Student: The target is a winged helix-turn-helix transcriptional regulator from Micromonosporaceae: MDFDTLRDIDKMFARRWDVFVVACLSEQESLRFNQLAHVVSEHSRNRIADSTLNRVKDRLMRAGLVSQDTQDDGHPAYSLTDAGKAQARFIRALTEAVNDSEEVAEGDVPDRDETNPESNKDDRPPQAA

The starting antibody Fv, numbered sequentially along each chain, is: VH: QVQLKQSDAELVKPGASVKISCKASGYTFTNSFIHWVKQKPEQGLDWIGYINLSDGNTKYNEKFKDKVTLTADKSSSTASMHLNSLTSEDSAVYFCKRNKGSEHYWGQGTTLTVSS VL: DILMTQSHKFMSTSVGDRVSITCKASQDILDDLAWYQQKPGRSPKVLIYSGSNRYTGVPDRFTGSGSGTDFTLTISNVQSEDLTDYFCQQILYPPPTFGVGTKLELK

This is the structural model for those sequences.
Amino acid sequence: MDFDTLRDIDKMFARRWDVFVVACLSEQESLRFNQLAHVVSEHSRNRIADSTLNRVKDRLMRAGLVSQDTQDDGHPAYSLTDAGKAQARFIRALTEAVNDSEEVAEGDVPDRDETNPESNKDDRPPQAA
Amino acid sequence: QVQLKQSDAELVKPGASVKISCKASGYTFTNSFIHWVKQKPEQGLDWIGYINLSDGNTKYNEKFKDKVTLTADKSSSTASMHLNSLTSEDSAVYFCKRNKGSEHYWGQGTTLTVSS
Amino acid sequence: DILMTQSHKFMSTSVGDRVSITCKASQDILDDLAWYQQKPGRSPKVLIYSGSNRYTGVPDRFTGSGSGTDFTLTISNVQSEDLTDYFCQQILYPPPTFGVGTKLELK
């Protein structure tokens, strides 16, 4: 077991919002601040306050995982850097591993024989509210 | 200036497979998503899936997951859609498109005709 | 998946009239909606992005309004070239989804 790598993984998941922000940004070219707040809140099923999202976004930008650019409408938008995409691929791999473990335990062969799982959690309609 | 150029129309027999390509030009490929859309004359538009040209990440509409495979080649800036086990229900115009913030670019469309 | 509903598949109008085409999202998509025009045999062209912003080169007679779940494309002073298909798309939540379209026809 590579415990240096495990410590890095542990830090990644210690901050709940970081994982959701990276994951949400991995599904689109970019998102404006209010769009990001909205999708992070929906997918996590918990409302993120604007001050919290600002702090998370700034932390991820300092870590070199997120970049900011001014889009053609004059508003800032946020996207993953190459390092941020690498982290997103790791997060996706973890969700795949968990889903595959559930499929084996159930004895079912769902659509996992495809190149991508359709039910990687972003297809579910919002249930809150 | 962003351009999406698709491969030519295809006439194929039932049971065959086909590859439709979409070459992107006029922008960087960093975090560049190519979406695919199916349009039949009497029906609306169906979103098929996307591929991120920068890392190959894909997402599929459940309707198409058994029919379609999306691939990308960074070196040629080309996304490709592979359709298998063709039937008459696959006859349609297929579009690639890019959604970048406020910008929405469409390829010219590729007509697929599946006929015996 | 987010359902985009255009309540009218067909609408009849006359040149010079004002017409409004509606699109309703099954959940809040903020303003992240685009309107497209499509002429027969051609690819769609974007008219409106982000709910209300007119794309470069689109005539002033095309106006987008709304946010949240209810969106409207208004065409003032309808021209003969406007008698074609219009549809909406949301892109905030993957997978992006389309309305079924509204065909604008001569009365």
């Amino acid at each position: 077991m590579d415990f240096d790598t495990l410590r890095d993984i542990d830090k990644m998941f210690a901050r709940r919002w970081d994982v959701f922000v990276v994951a949400c940004l991995s599904e689109q070219e970019s998102l404006r601040f209010n769009q990001l707040a909205h999708v992070v809140s929906e997918h996590s099923r918990n409302r993120i306050a604007d001050s919290t999202l600002n702090r998370v976004k700034d932390r991820l930008m300092r870590a070199g995982l997120v970049s900011q650019d001014t889009q053609d409408d004059g508003h800032p938008a946020y996207s993953l850097t190459d390092a941020g995409k690498a982290q997103a691929r790791f997060i996706r791999a973890l969700t795949e591993a968990v889903n595959d473990s559930e499929e084996v335990a159930e004895g079912d062969v769902p659509d996992r024989d495809e190149t991508n799982p359709e039910s990687n959690k972003d297809d579910r309609p919002p249930q809150a509210a | 200036q962003v351009q999406l150029k698709q491969s030519d129309a295809e006439l194929v027999k039932p049971g065959a497979s086909v590859k439709i390509s979409c070459k992107a030009s006029g922008y960087t490929f960093t975090n560049s998503f190519i979406h695919w859309v199916k349009q039949k004359p009497e029906q609306g538009l169906d979103w098929i899936g996307y591929i991120n040209l920068s890392d190959g990440n894909t997402k599929y509409n459940e309707k198409f997951k058994d029919k379609v495979t999306l691939t990308a080649d960074k070196s040629s800036s080309t996304a490709s859609m592979h359709l298998n086990s063709l039937t008459s229900e696959d006859s349609a115009v297929y579009f690639c498109k890019r959604n970048k913030g406020s910008e929405h670019y469409w390829g010219q469309g590729t007509t697929l005709t599946v006929s015996s | 998946d987010i359902l985009m509903t255009q309540s009218h598949k067909f609408m009849s109008t006359s040149v010079g009239d004002r017409v409004s085409i509606t699109c309703k999202a099954s959940q809040d998509i903020l303003d992240d909606l685009a309107w497209y025009q499509q002429k027969p045999g051609r690819s769609p062209k974007v008219l409106i992005y982000s709910g209300s912003n007119r794309y470069t080169g689109v005539p002033d007679r095309f106006t987008g309004s709304g946010s949240g779940t209810d969106f409207t494309l208004t065409i003032s002073n309808v021209q003969s070239e406007d008698l074609t298909d219009y549809f909406c798309q949301q892109i905030l939540y993957p997978p992006p989804t389309f309305g079924v379209g509204t065909k604008l026809e001569l009365k």

Tutor: Every structure and binding outcome here comes from prediction, not measurement.

Student: The first round changes heavy-chain asparagine 31 to arginine, serine 54 to leucine and asparagine 99 to serine. What did they touch?

Tutor: Asn31 hydrogen-bonded to the backbone of target Gln28 and Glu29, Ser54 bonded to target Lys85, and Asn99 grazed Glu29. Computed binding drops sharply, leaving no reliable pose. Leucine cannot keep the Lys85 bond, and arginine may repel that lysine.

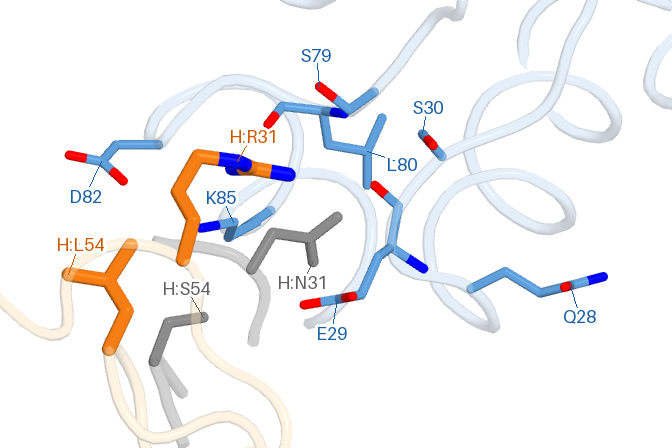
Heavy-chain asparagine 31 to arginine and serine 54 to leucine, overlaid near target Glu29 and Lys85, with old side chains gray, new ones orange and target residues blue. The close-ups each come from a single predicted structure, whose polar contacts are dashed; the description keeps to bonds found in a majority of the models.

Student: What about heavy-chain asparagine 99 to histidine and serine 102 to methionine, with light-chain tyrosine 93 to histidine?

Tutor: Asn99 skimmed target Glu29, and Ser102 target Asp72 and Asp73. Tyr93 lay against target His38, Val39 and Glu42, hydrogen-bonding to His38. The set is computed to be very unfavorable, with uncertain placement. Histidine may cover that patch poorly.

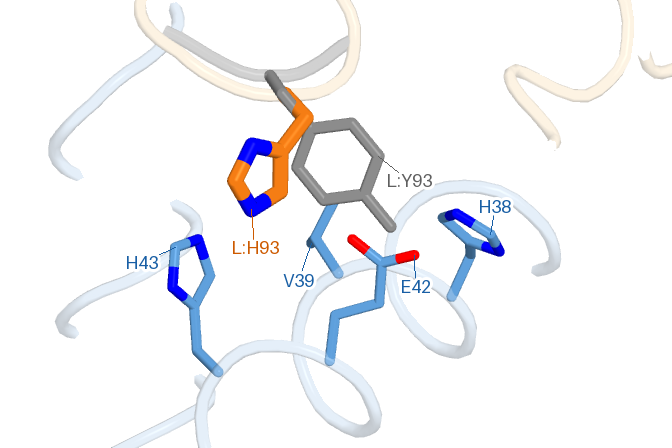
Light-chain tyrosine 93 to histidine, beside target His38, Val39, Glu42 and His43.

Student: And heavy-chain phenylalanine 33 to tyrosine, with light-chain tyrosine 93 to threonine and proline 94 to valine?

Tutor: Phe33 rested on target Glu27, Gln28 and Glu29, Pro94 on the first two, and Tyr93 on the His38 patch. Computed binding falls a long way, and no dependable pose emerges. Losing the ring at 93 is one possible cause.

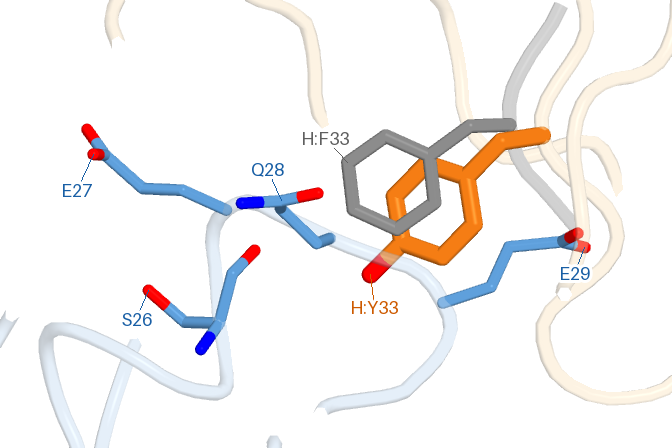
Heavy-chain phenylalanine 33 to tyrosine, overlaid near target Ser26 through Glu29.

Student: Suppose we change heavy-chain phenylalanine 33 to tryptophan and light-chain tyrosine 93 to phenylalanine?

Tutor: These rings covered target Glu27 through Glu29 and the His38 patch, respectively. Computed binding goes up, making this the best design so far. Trp33 keeps the same partners, while Phe93 gives up the His38 hydrogen bond and reaches target His43. Heavy-chain Asn31 switches its bonding to target Lys85. Better aromatic packing is plausible, though neither substitution is isolated.

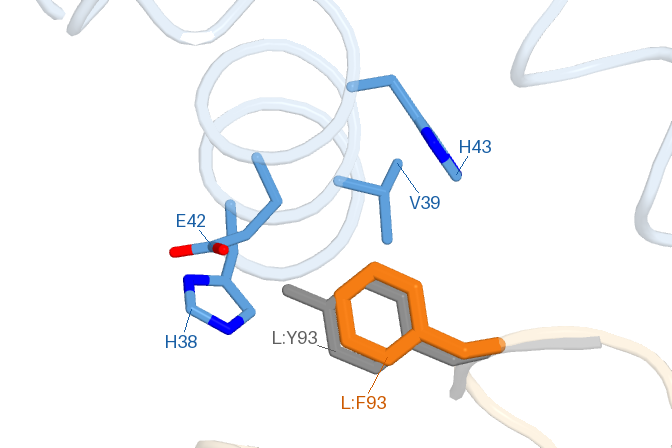
Light-chain tyrosine 93 to phenylalanine, beside target His38, Val39, Glu42 and His43.

Student: Next come heavy-chain leucine 53 to proline and glutamate 103 to glutamine, with light-chain isoleucine 91 to aspartate and phenylalanine 93 to histidine.

Tutor: Leu53 had no lasting contact, Glu103 sat near the like-charged target Asp72, Ile91's backbone bonded to target Gln28, and Phe93 covered the His38 patch. This is computed to be strongly unfavorable. Asp91 keeps the backbone bond, but His93 only brushes the patch, and heavy-chain Arg98 loses its salt bridge to target Glu29. Poorer packing probably contributes.

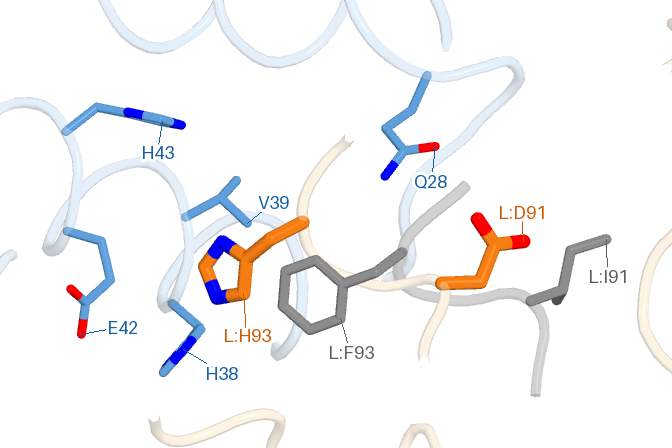
Light-chain phenylalanine 93 to histidine and isoleucine 91 to aspartate, near target Gln28, His38 and Val39.

Student: How about heavy-chain tryptophan 33 to asparagine and lysine 100 to aspartate, with light-chain phenylalanine 93 to leucine and proline 94 to tyrosine?

Tutor: Trp33 and Phe93 covered their patches, Lys100 formed a salt bridge with target Glu29, and Pro94 touched target Glu27. Computed binding plunges, without a trustworthy pose. Both original rings are gone, and Asp100 could repel Glu29.

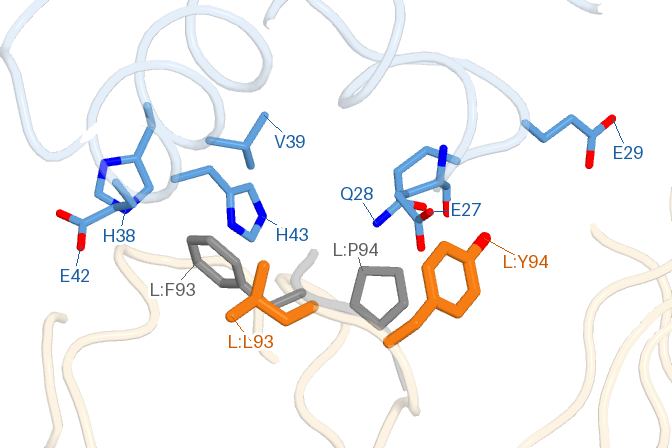
Light-chain proline 94 to tyrosine and phenylalanine 93 to leucine, overlaid near target Glu27, Gln28 and His38.

Student: What happens with heavy-chain serine 32 to histidine, asparagine 52 to aspartate and glutamate 103 to glutamine?

Tutor: Ser32 grazed target Glu29, Asn52 grazed target Lys85, and Glu103 faced target Asp72. The combination is computed to be favorable and carries forward. Asp52 forms a salt bridge with Lys85, Gln103 removes a negative charge beside Asp72, and His32 still only grazes Glu29. Better charge matching is the likely reason.

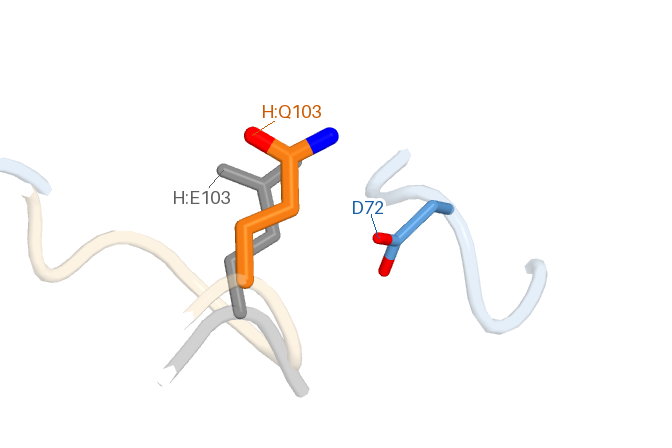
Heavy-chain glutamate 103 to glutamine, beside target Asp72.

Student: And heavy-chain asparagine 31 to serine alone?

Tutor: Asn31 hydrogen-bonded to target Lys85. Computed binding is essentially unchanged, so Asn31 stays. Serine loses that bond and just brushes target Glu29. The bond seems dispensable, perhaps because heavy-chain Asp52 already engages the lysine.

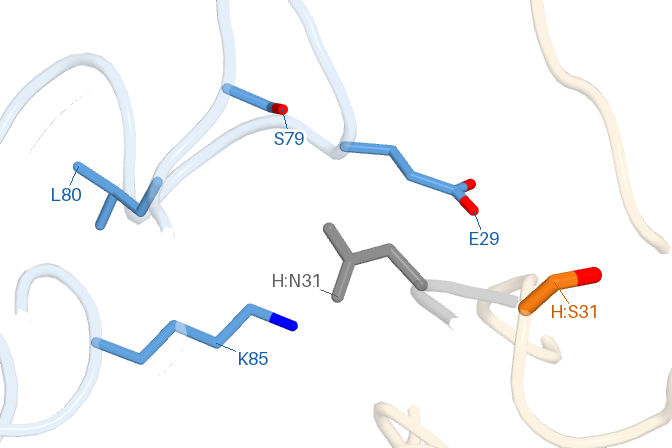
Heavy-chain asparagine 31 to serine, near target Glu29 and Lys85.

Student: Now take heavy-chain tryptophan 33 to phenylalanine and glutamine 103 to arginine, with light-chain aspartate 32 to serine and phenylalanine 93 to tyrosine.

Tutor: Trp33 spanned target Glu27 through Glu29, and Phe93 target His38, Val39 and Glu42. Gln103 skimmed target Asp72, and Asp32 target Gln35. Computed binding goes down steeply. The pose shifts, Phe33 packs only against Glu29, and Arg103 finds no stable partner. Ser32 bonds to Gln35 and Tyr93 to His38, but these apparently cannot offset the reduced packing and other lost contacts.

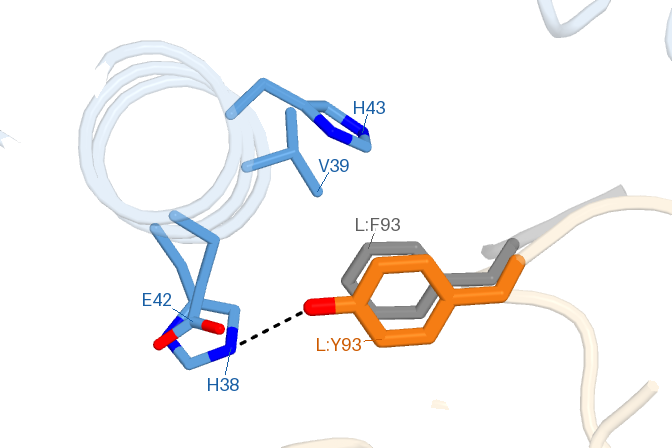
Light-chain phenylalanine 93 to tyrosine, overlaid near target His38, Val39, Glu42 and His43.

Student: What does light-chain proline 96 to glutamate do?

Tutor: Pro96 had no persistent target contact. The substitution is computed to be favorable and joins the best design so far. Glu96 has none either, but heavy-chain Tyr50 now bonds to the backbone of target Ser26, and heavy-chain Asn57 to target Arg92. Heavy-chain Lys59 leaves that like-charged arginine and packs against target Glu27. The effect appears indirect, perhaps through how the loops settle.

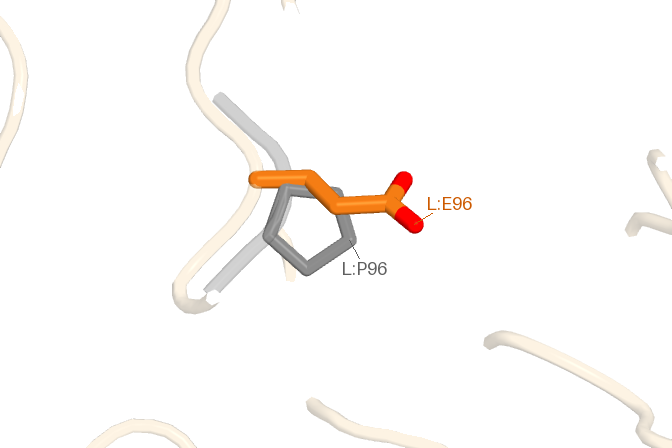
Light-chain proline 96 to glutamate, with no target residue near enough to draw.

Student: And heavy-chain lysine 100 to leucine?

Tutor: Lys100 lay against target Glu29. Computed binding holds about level, and lysine is retained. Leucine packs there too, suggesting that the positive charge adds little at this stage.

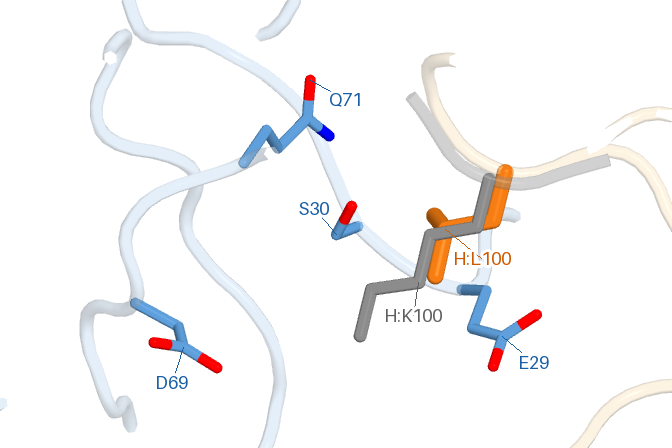
Heavy-chain lysine 100 to leucine, near target Glu29 and Gln71.

Student: Consider heavy-chain histidine 32 to aspartate, tryptophan 33 to phenylalanine and serine 54 to glycine, with light-chain aspartate 31 to asparagine.

Tutor: His32 grazed target Glu29, Trp33 covered that stretch, Ser54 bonded to target Lys85, and Asp31 formed a salt bridge with target Arg32. The result is computed to be highly unfavorable, and the pose is unresolved. A smaller ring, missing polar partners and an acid near Glu29 could each contribute.

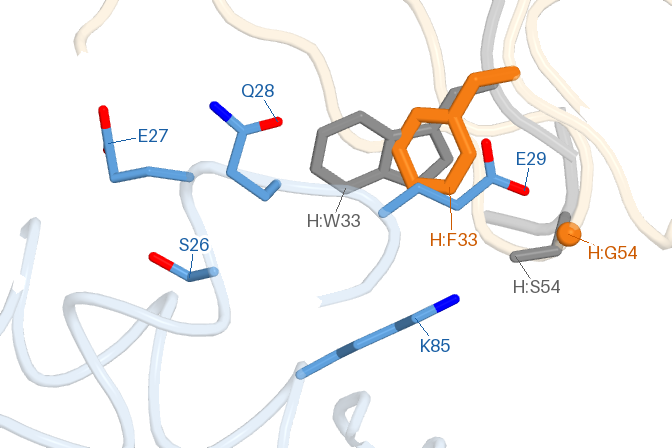
Heavy-chain tryptophan 33 to phenylalanine and serine 54 to glycine, overlaid near target Glu27 through Glu29 and Lys85.

Student: What of heavy-chain leucine 53 to proline, serine 102 to glycine and histidine 104 to phenylalanine, with light-chain aspartate 32 to serine?

Tutor: Leu53 and His104 lacked regular contacts, Ser102 hydrogen-bonded to target Asp72, and Asp32 skimmed target Gln35. Computed binding rises, and all four are kept. Ser32 bonds to Gln35, Gly102 only grazes Asp72, and Pro53 and Phe104 stay off the target. Heavy-chain Gln103 and Tyr50 gain packing on target Asp72 and Glu27, respectively, while heavy-chain Arg98 loses its bridge to target Glu29. The loops may fit better overall. Pro53 and Ser32 also appeared in unfavorable sets, so a group's outcome says little about each member.

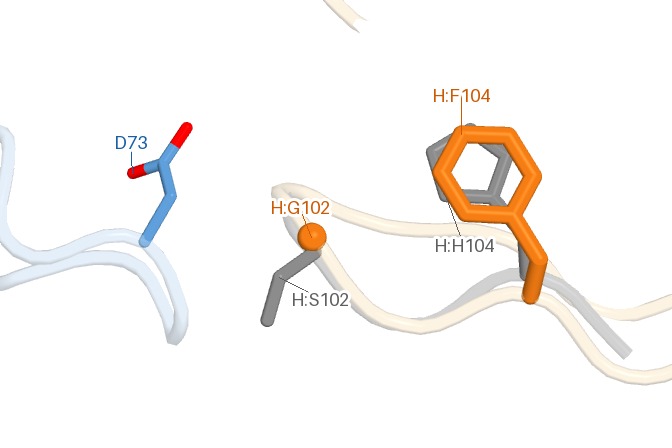
Heavy-chain serine 102 to glycine and histidine 104 to phenylalanine, overlaid near target Asp73.

Student: Then heavy-chain tryptophan 33 to threonine, asparagine 57 to lysine and lysine 59 to histidine, with light-chain aspartate 31 to glutamine?

Tutor: Trp33 covered target Glu27 through Glu29, and Asn57 bonded to target Arg92. Lys59 and Asp31 formed salt bridges with target Glu27 and Arg32, respectively. Computed binding suffers a large drop, with no credible placement. The ring and both charge pairings are probably lost, and Lys57 may repel Arg92.

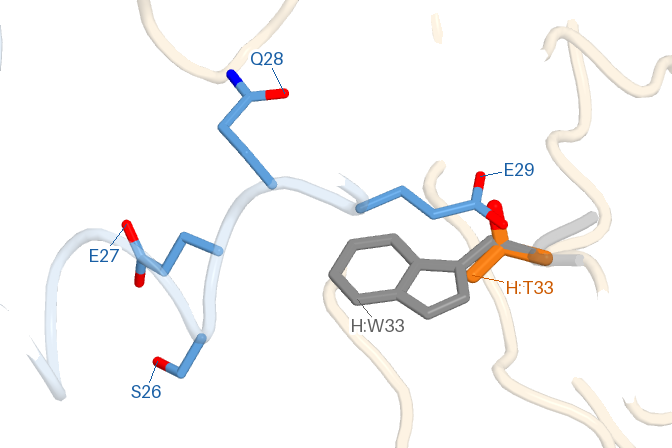
Heavy-chain tryptophan 33 to threonine, overlaid near target Ser26 through Glu29.

Student: How does heavy-chain aspartate 55 to glycine fare, with light-chain aspartate 28 to tryptophan and leucine 92 to aspartate?

Tutor: Asp55 formed a salt bridge with target Arg89, Asp28 lay against target His38, and Leu92 against target Gln35 and Val39. This is computed to be unfavorable and is not kept. Gly55 loses the bridge, and Trp28 retains only the backbone bond to His38. Asp92 gains a hydrogen bond to Gln35 but leaves Val39, which likely prefers a nonpolar neighbor.

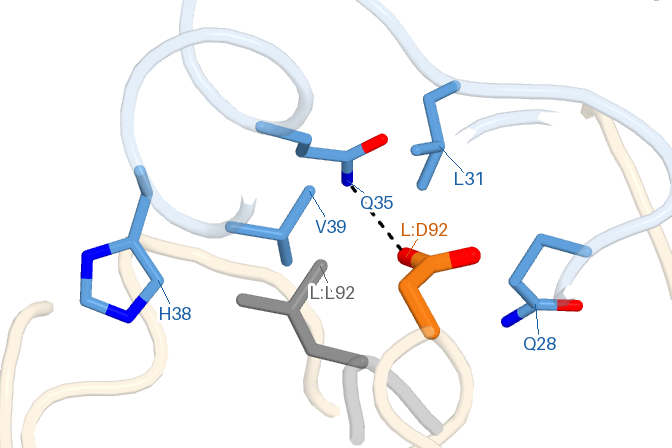
Light-chain leucine 92 to aspartate, near target Gln28, Gln35 and Val39.

Student: Which design is best overall?

Tutor: The one from round thirteen, with computed binding far above the start and a confidently predicted interface: VH: QVQLKQSDAELVKPGASVKISCKASGYTFTNHWIHWVKQKPEQGLDWIGYIDPSDGNTKYNEKFKDKVTLTADKSSSTASMHLNSLTSEDSAVYFCKRNKGGQFYWGQGTTLTVSS VL: DILMTQSHKFMSTSVGDRVSITCKASQDILDSLAWYQQKPGRSPKVLIYSGSNRYTGVPDRFTGSGSGTDFTLTISNVQSEDLTDYFCQQILFPPETFGVGTKLELK

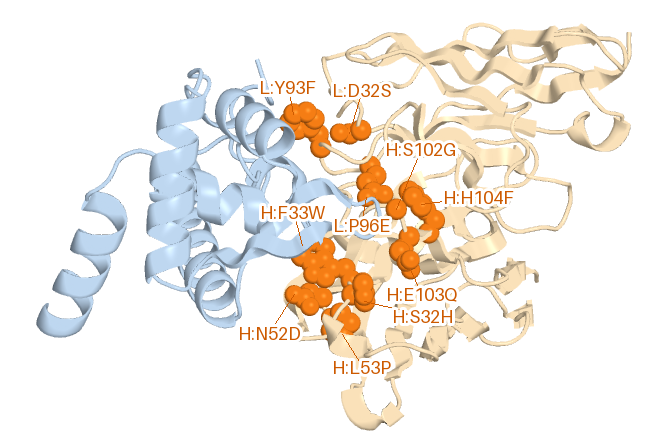
The final complex, with the target pale blue, the binder pale orange and side chains that differ from the start as orange spheres.

Student: So what does this target want from a binder?

Tutor: The predictions favor tryptophan at heavy-chain 33 against target Glu27 through Glu29, and phenylalanine at light-chain 93 against target His38, Val39 and Glu42, with light-chain Leu92 also covering Val39.

Around these rings, they favor matched charges: heavy-chain Asp52 and Asp55 facing target Lys85 and Arg89, heavy-chain Lys59 facing target Glu27, light-chain Asp31 facing target Arg32, and neutral heavy-chain Gln103 beside target Asp72. Small polar side chains supply hydrogen bonds, from heavy-chain Ser54 and Asn57 to target Lys85 and Arg92, and from light-chain Ser32 to target Gln35. Light-chain Glu96 helps computed binding without steady contact, while heavy-chain 31 tolerates serine and heavy-chain 100 leucine.

They disfavor shrinking the rings, introducing like charges and trading nonpolar packing for a hydrogen bond, though these lessons rest on grouped substitutions.